Student: The target is a tetratricopeptide repeat protein from Moorella, with this sequence: MFYYFAELWEIDPDRELPSSLPEWVIAVLKAGPREVFEMEQIIPGANPEEMEDPISLAVEYAHQGNIDKTWEILQGCLTKDLRCIDAFVHLGTYTFGDGRSAWHAKRAMQRYLAGVKVGEQALPPGFNGLLPWSWINNRPFLRALHGLGLCQWRLGQFDAARNTFWRILMLDPMDALGCRFILPNVEKGRDYLATVADENWPC

The starting minibinder is: MKSEKELKKLVKEYKKISKAQRKAVVKALKKDDDKALEKAIDELIDPSAKTIKEYIKEYGLEDSELAKEFLRDVER

Backbone model:
Amino acid sequence: MFYYFAELWEIDPDRELPSSLPEWVIAVLKAGPREVFEMEQIIPGANPEEMEDPISLAVEYAHQGNIDKTWEILQGCLTKDLRCIDAFVHLGTYTFGDGRSAWHAKRAMQRYLAGVKVGEQALPPGFNGLLPWSWINNRPFLRALHGLGLCQWRLGQFDAARNTFWRILMLDPMDALGCRFILPNVEKGRDYLATVADENWPC
Amino acid sequence: MKSEKELKKLVKEYKKISKAQRKAVVKALKKDDDKALEKAIDELIDPSAKTIKEYIKEYGLEDSELAKEFLRDVER
């Protein structure tokens, strides 16, 4: 799938591109080949010897409805190392819930944004490479961006949401998170709740 | 060595700042204080330890045991 984009560049990088292509696809192709990068994933207290992963444990407690223990574990990770983006992501996800509460979406947004800011600071200034989803360690940062975008969209911050989803597409052009289905609705200013409730969306 | 003594000082200060930043973020999360959380994240200083990494490179300290230990802890 990365092979497909590279093949287009190799054939004729100066080729006039079809105007029917989505703008983000055109932007990816015009950026040309870019270096693939793998971020570092930090999960404090992960113990290969015991197969113990604090994030997985927090997820299990959340599934059981034990929110106090879930919060304790996730916040415990951040007490040890703020580079644990996945802790911010899970705090955001469990706060966002089904997205019906604007108040919860605003609080979730702050947790996702914290993860995004930590991840952006881990990148070199002016970073212009790729963070493919297929590299597992890139997933927490991409999830933080995706959650941030969903919160921004849910709160009617359409320009901010558009920019956030656009950033994901430039970082991961294979679009594992499905931002290509989201972006047109955000650009048209469609309400999040109405859009995700449509049984034929985005057929 | 003067440069290695200065590296030790930089590492100590980084660890102090990093610990204070973690405490501020977690305190804001535990109190559900969104304004405090926003402030704590906006005030993050050099979580990637760029200044120390640049010092190690500039003074050729890559073989120092302190530098190796620090880079191992930061880059994990």

Tutor: All structures and binding outcomes here are a model's predictions, not laboratory measurements.

Student: What happens with L to N at position 37, D to W at position 42 and P to T at position 47 of the binder?

Tutor: Predicted binding is far weaker, so the start remains our baseline, the best design so far. There, L37 rests against target Q110, D42 forms a salt bridge with target K117, and P47 meets target Q121. The mutant cannot be placed reliably, and no single mutation can be blamed.

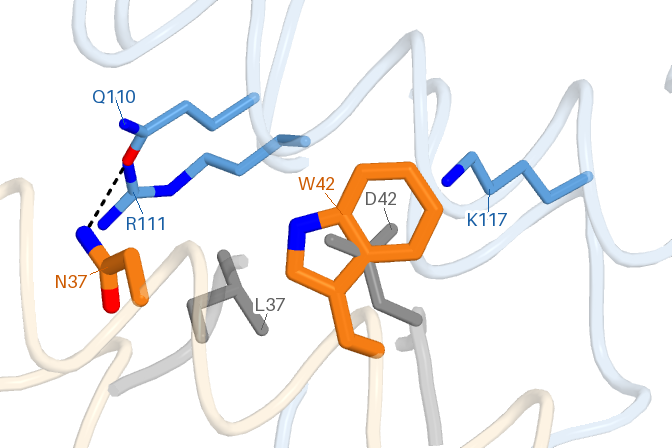
L to N at position 37 and D to W at position 42, with old side chains gray, new ones orange, and target Q110, R111 and K117 blue. These views use one predicted model apiece and draw its polar contacts as dashes; the text counts only contacts that most of the models share.

Student: How about E to W at position 38, D to S at position 42 and V to T at position 74?

Tutor: Predicted affinity hardly moves, and the baseline stays. E38 only grazes target Q110, whereas W38 packs against target L113. S42 loses the salt bridge, and position 74 loses its backbone hydrogen bond to target R83. Gains and losses may cancel.

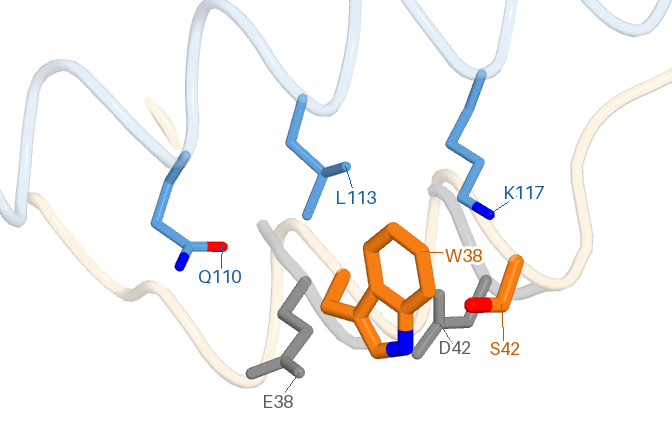
E to W at position 38 and D to S at position 42, with target Q110, L113 and K117.

Student: And R to I at position 22, V to Y at position 26 and E to M at position 38?

Tutor: This design is predicted to bind far more weakly, with no dependable pose. In the baseline's first helix, R22 hydrogen-bonds to the backbone of target T79 and lies along K80, D81 and L82, while V26 sits against target L78 and T79. Isoleucine cannot make that side-chain bond, and tyrosine may be too bulky, but their effects are not separated.

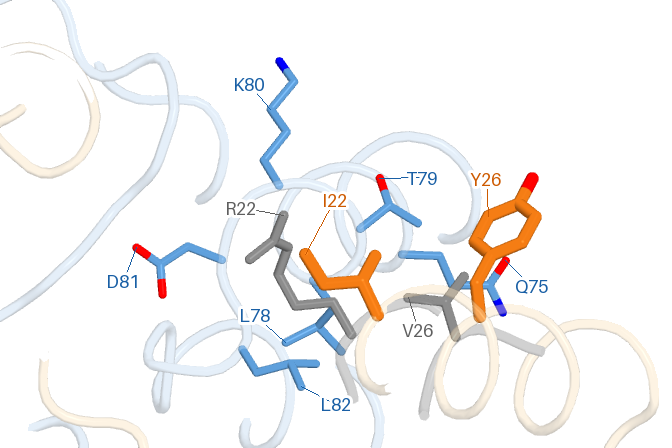
R to I at position 22 and V to Y at position 26, with target Q75 and L78 through L82.

Student: What does P to W at position 47 do alone?

Tutor: Predicted affinity rises, making this the new baseline. Proline touches target Q121, yet tryptophan has no lasting target contact. Elsewhere, the binder's L29 backbone gains a hydrogen bond to target R111, K30 meets target Q75, and D32 meets target W103 while losing its salt bridge to target R107. Replacing proline in the third helix may let the binder settle differently.

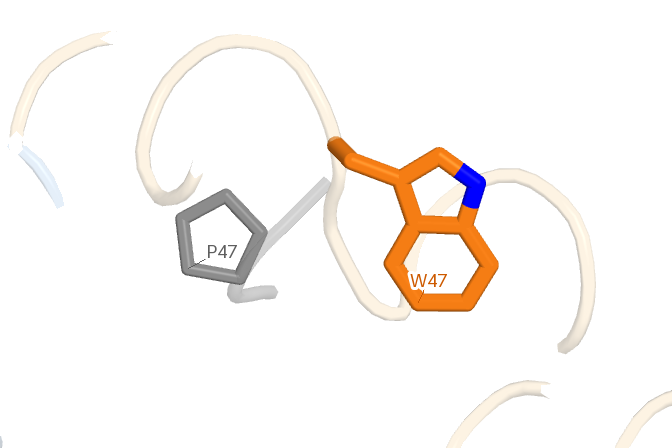
P to W at position 47, with the old binder laid onto the new pose.

Student: With W47 in place, what about E to I at position 38, I to V at position 41 and E to G at position 75?

Tutor: Predicted binding is about the same, so none is kept. I38 gains packing against target L113, A114 and K117, while the shorter V41 no longer reaches target F88, possibly an even trade. Position 75 only brushes the target either way.

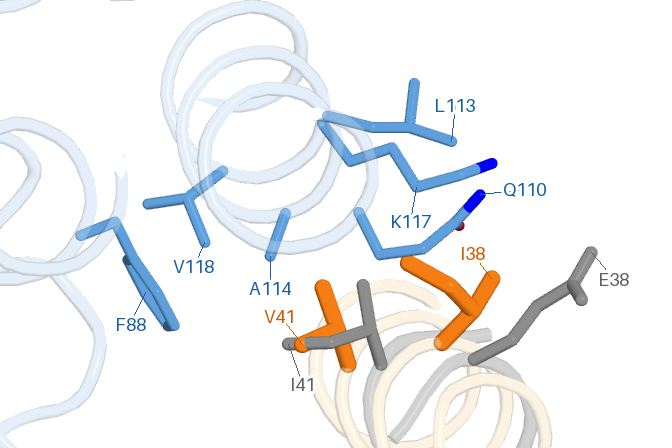
I to V at position 41 and E to I at position 38, with target F88, L113, A114 and K117.

Student: What follows from D to E at position 42?

Tutor: Predicted affinity falls. Glutamate keeps the charge but is one carbon longer, and the salt bridge to target K117 fades to a glancing contact. The contacts that came with W47 also disappear, although binder D32 and D34 gain salt bridges. The baseline keeps aspartate.

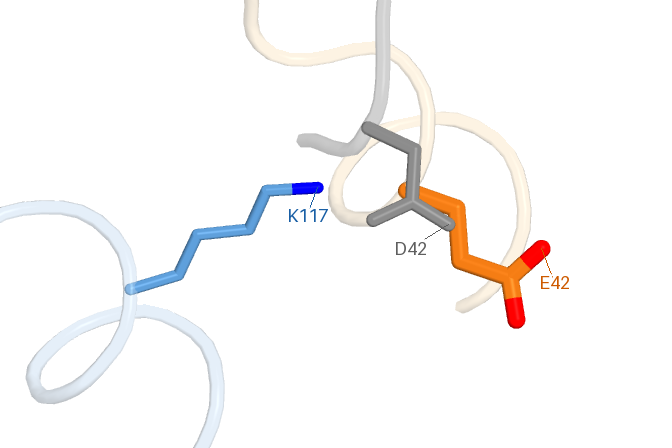
D to E at position 42, with target K117.

Student: And L to D at position 44, E to K at position 54 and D to E at position 73?

Tutor: The design is predicted to bind more tightly, and all three join W47 in the baseline. Loop position 44 stops touching target L82, which binder Q21 now meets. Position 54 makes no consistent contact before or after, and position 73 keeps its backbone hydrogen bond to target R83. These contacts neither explain the gain nor single out a mutation.

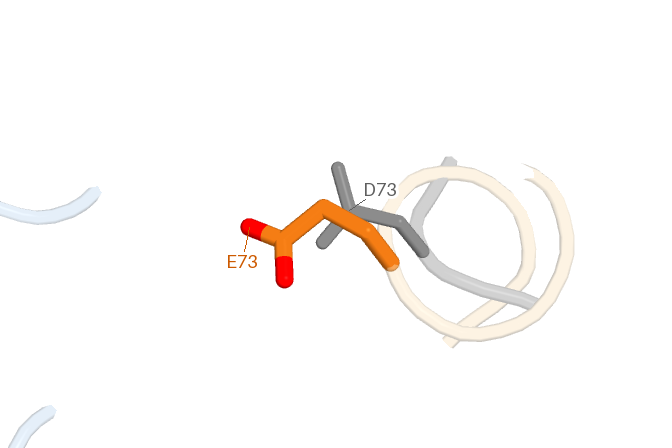
D to E at position 73 of the binder.

Student: What about I to V at position 41, D to M at position 46 and A to G at position 67?

Tutor: Predicted binding is weaker, so the baseline stands. V41 again loses target F88, M46 merely skims target Q121, and position 67 stays off the interface. Lost hydrophobic packing could be responsible, as could glycine loosening the fourth helix.

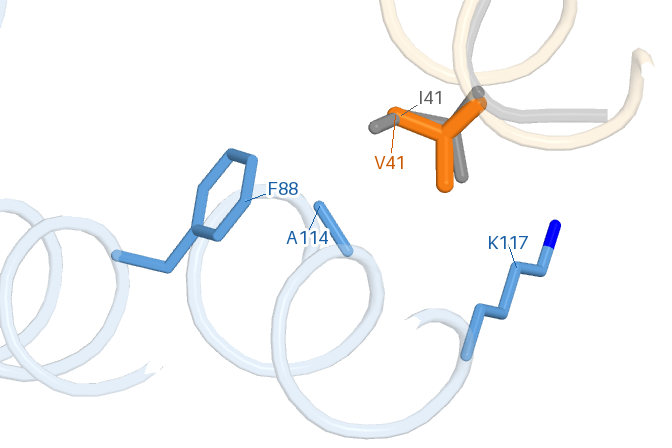
I to V at position 41, with target F88, A114 and K117.

Student: How does D to E at position 42 fare on this baseline?

Tutor: It is again predicted to bind more weakly. This time the salt bridge to target K117 survives, so the contacts do not explain the drop, and a broken bridge cannot account for both results.

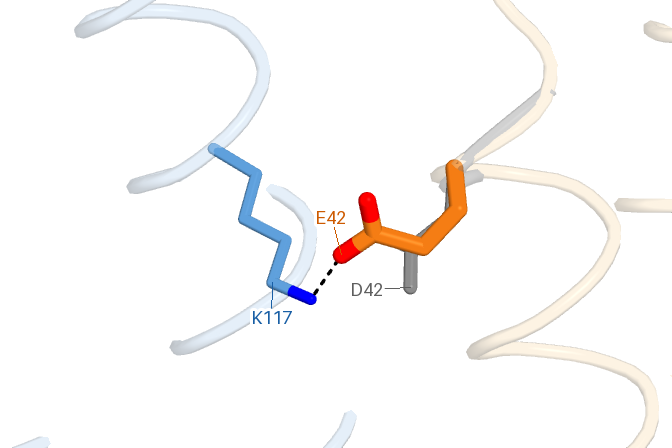
D to E at position 42, beside target K117.

Student: Suppose we combine D to G at position 32, I to V at position 41 and D to E at position 42?

Tutor: Predicted affinity falls below the baseline's. D32, in the loop after the first helix, lies against target W103 and R107 and pairs with target R111; glycine keeps only faint contact. V41 loses target F88, and E42 loses the bridge to target K117. Any of the three could contribute.

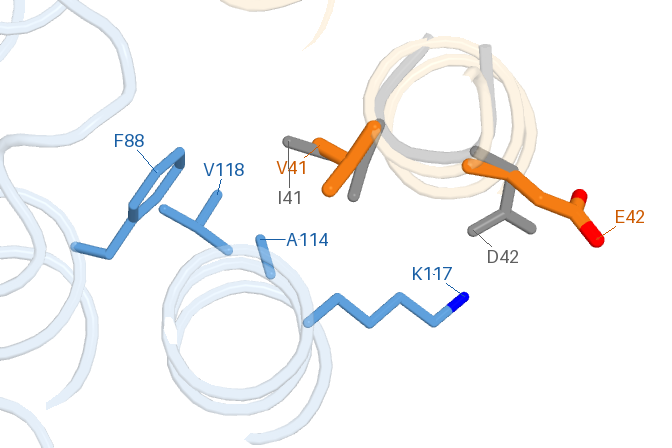
I to V at position 41 and D to E at position 42, with target F88, A114, K117 and V118.

Student: What of D to V at position 34, D to R at position 44 and R to Y at position 76?

Tutor: There is little change in predicted binding, and the baseline holds. V34 replaces a salt bridge to target R107 with packing, while binder D32 picks up a bridge to that arginine, perhaps compensating. R44 reaches target L82, and position 76 moves from target E40 and I42 to R83 and Q121.

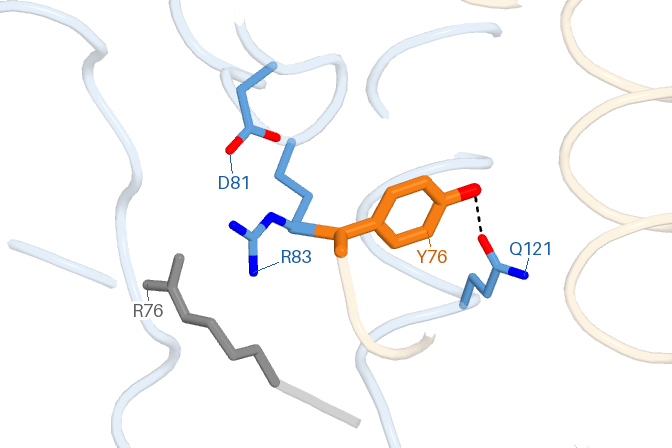
R to Y at position 76, with the old binder laid onto the new pose, and target D81, R83 and Q121.

Student: And E to I at position 38 by itself?

Tutor: Predicted affinity stays about level, so E38 remains. Isoleucine exchanges light contact with target Q110 and K117 for packing against target L113. Extra hydrophobic contact here apparently adds little.

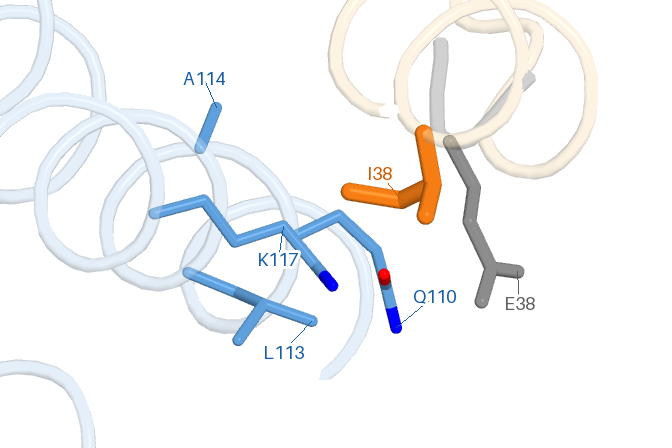
E to I at position 38, with target Q110, L113, A114 and K117.

Student: What happens with R to F at position 22?

Tutor: Predicted affinity falls sharply, and no reliable pose remains. This time the loss traces to one position. Phenylalanine offers bulk but neither the charge nor the hydrogen bond to the backbone of target T79. Since the isoleucine design also fares badly, arginine's long reach and polar tip probably anchor the binder here.

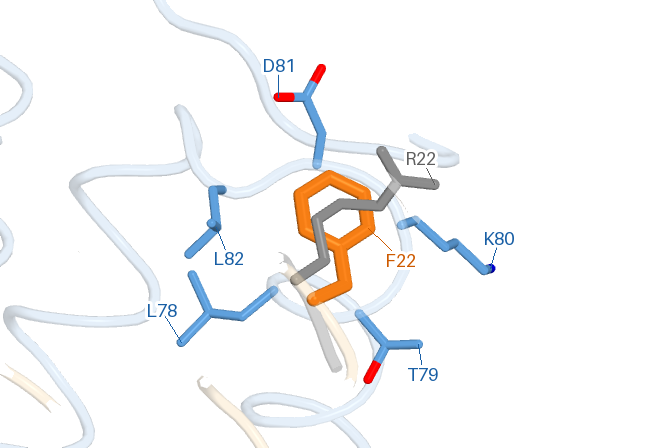
R to F at position 22, with target L78 through L82.

Student: How about D to W at position 32, L to W at position 37 and D to V at position 46?

Tutor: Predicted binding is far weaker, and the binder's placement becomes uncertain. In the baseline, D32 pairs with target R111, L37 rests against target Q110, and D46 has no regular partner. Both designs that replace L37 lose their pose, suggesting that leucine's size and shape matter, though neither changes it alone.

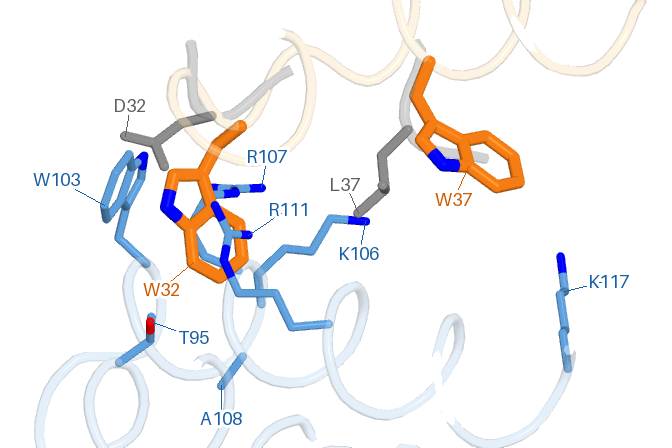
D to W at position 32 and L to W at position 37, laid onto the earlier pose, with target W103, R107 and R111.

Student: What does D to W at position 32 do alone?

Tutor: It is predicted to bind about as tightly as the baseline, which stays. Tryptophan gives up the salt bridge but spreads across target T95, W103, R107 and R111, so packing may substitute for charge pairing. The previous loss therefore seems to involve position 37, position 46 or the combination.

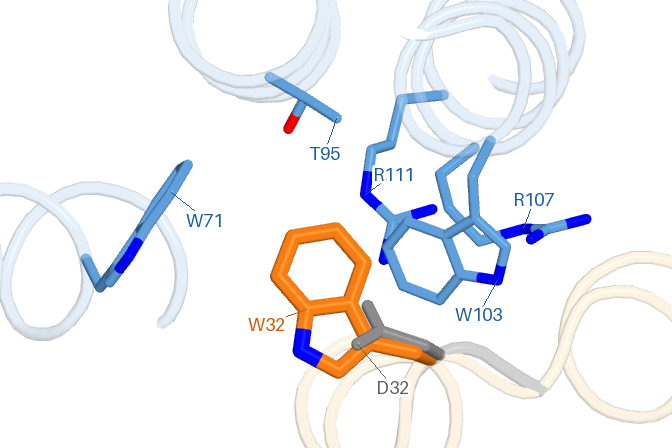
D to W at position 32, with target T95, W103, R107 and R111.

Student: And V to T at position 26, D to Q at position 32 and R to V at position 76?

Tutor: Predicted affinity falls steeply. T26 still meets target L78 and T79, but brings a hydroxyl beside the leucine. Q32 offers neither aspartate's salt bridge nor tryptophan's broad packing, and V76 loses target I42 and scarcely reaches target E40. The binder's L29 hydrogen bond and K30 contact also vanish. The cost may be shared among the mutations.

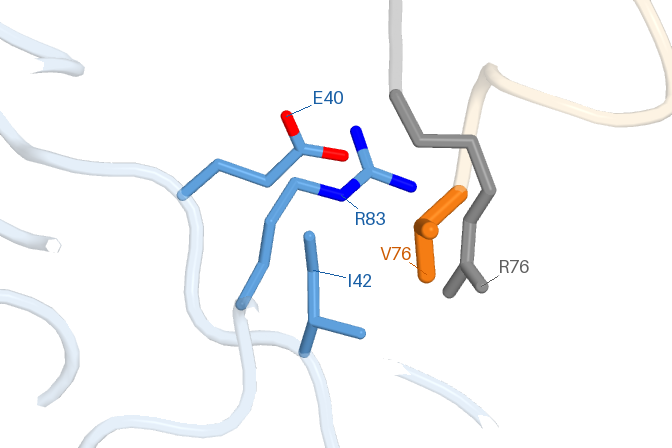
R to V at position 76, with target E40, I42 and R83.

Student: Which design comes out best overall?

Tutor: The one carrying P to W at position 47, L to D at position 44, E to K at position 54 and D to E at position 73. Its predicted binding is far stronger than the start's, and its interface is modelled with confidence. Its sequence is: MKSEKELKKLVKEYKKISKAQRKAVVKALKKDDDKALEKAIDEDIDWSAKTIKKYIKEYGLEDSELAKEFLREVER

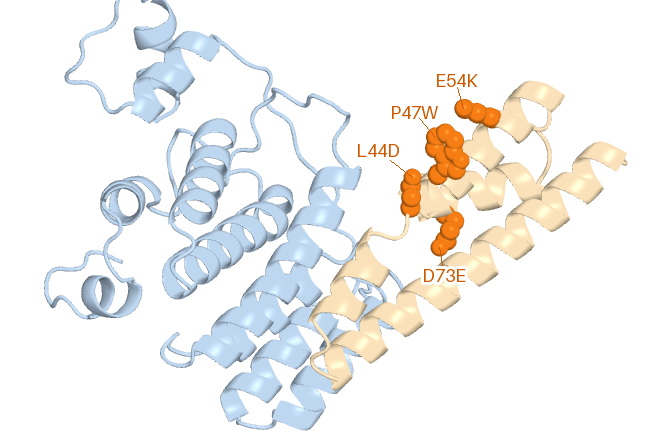
The whole final complex, with the target pale blue, the binder pale orange and side chains that differ from the start as orange spheres.

Student: So what does this target want from a binder?

Tutor: The predictions favor arginine at binder position 22, bonded to the backbone of target T79. Hydrophobic side chains appear to support it: V25 against target L82 and F88, V26 against target L78, L37 against target Q110, and I41 reaching target F88, though none is tested alone.

Binder aspartates 32, 34 and 42 face target R111, R107 and K117. Tryptophan is tolerated at 32, as are valine at 34 and serine at 42 alongside other mutations, so no single bridge looks essential. The predictions also favor tryptophan over proline at 47, and D44, K54 and E73 together, probably through indirect effects.

They argue against replacing R22 or putting glutamate at 42 and, more tentatively, against changing V26 or L37, shortening I41, or leaving position 32 with neither charge nor broad packing.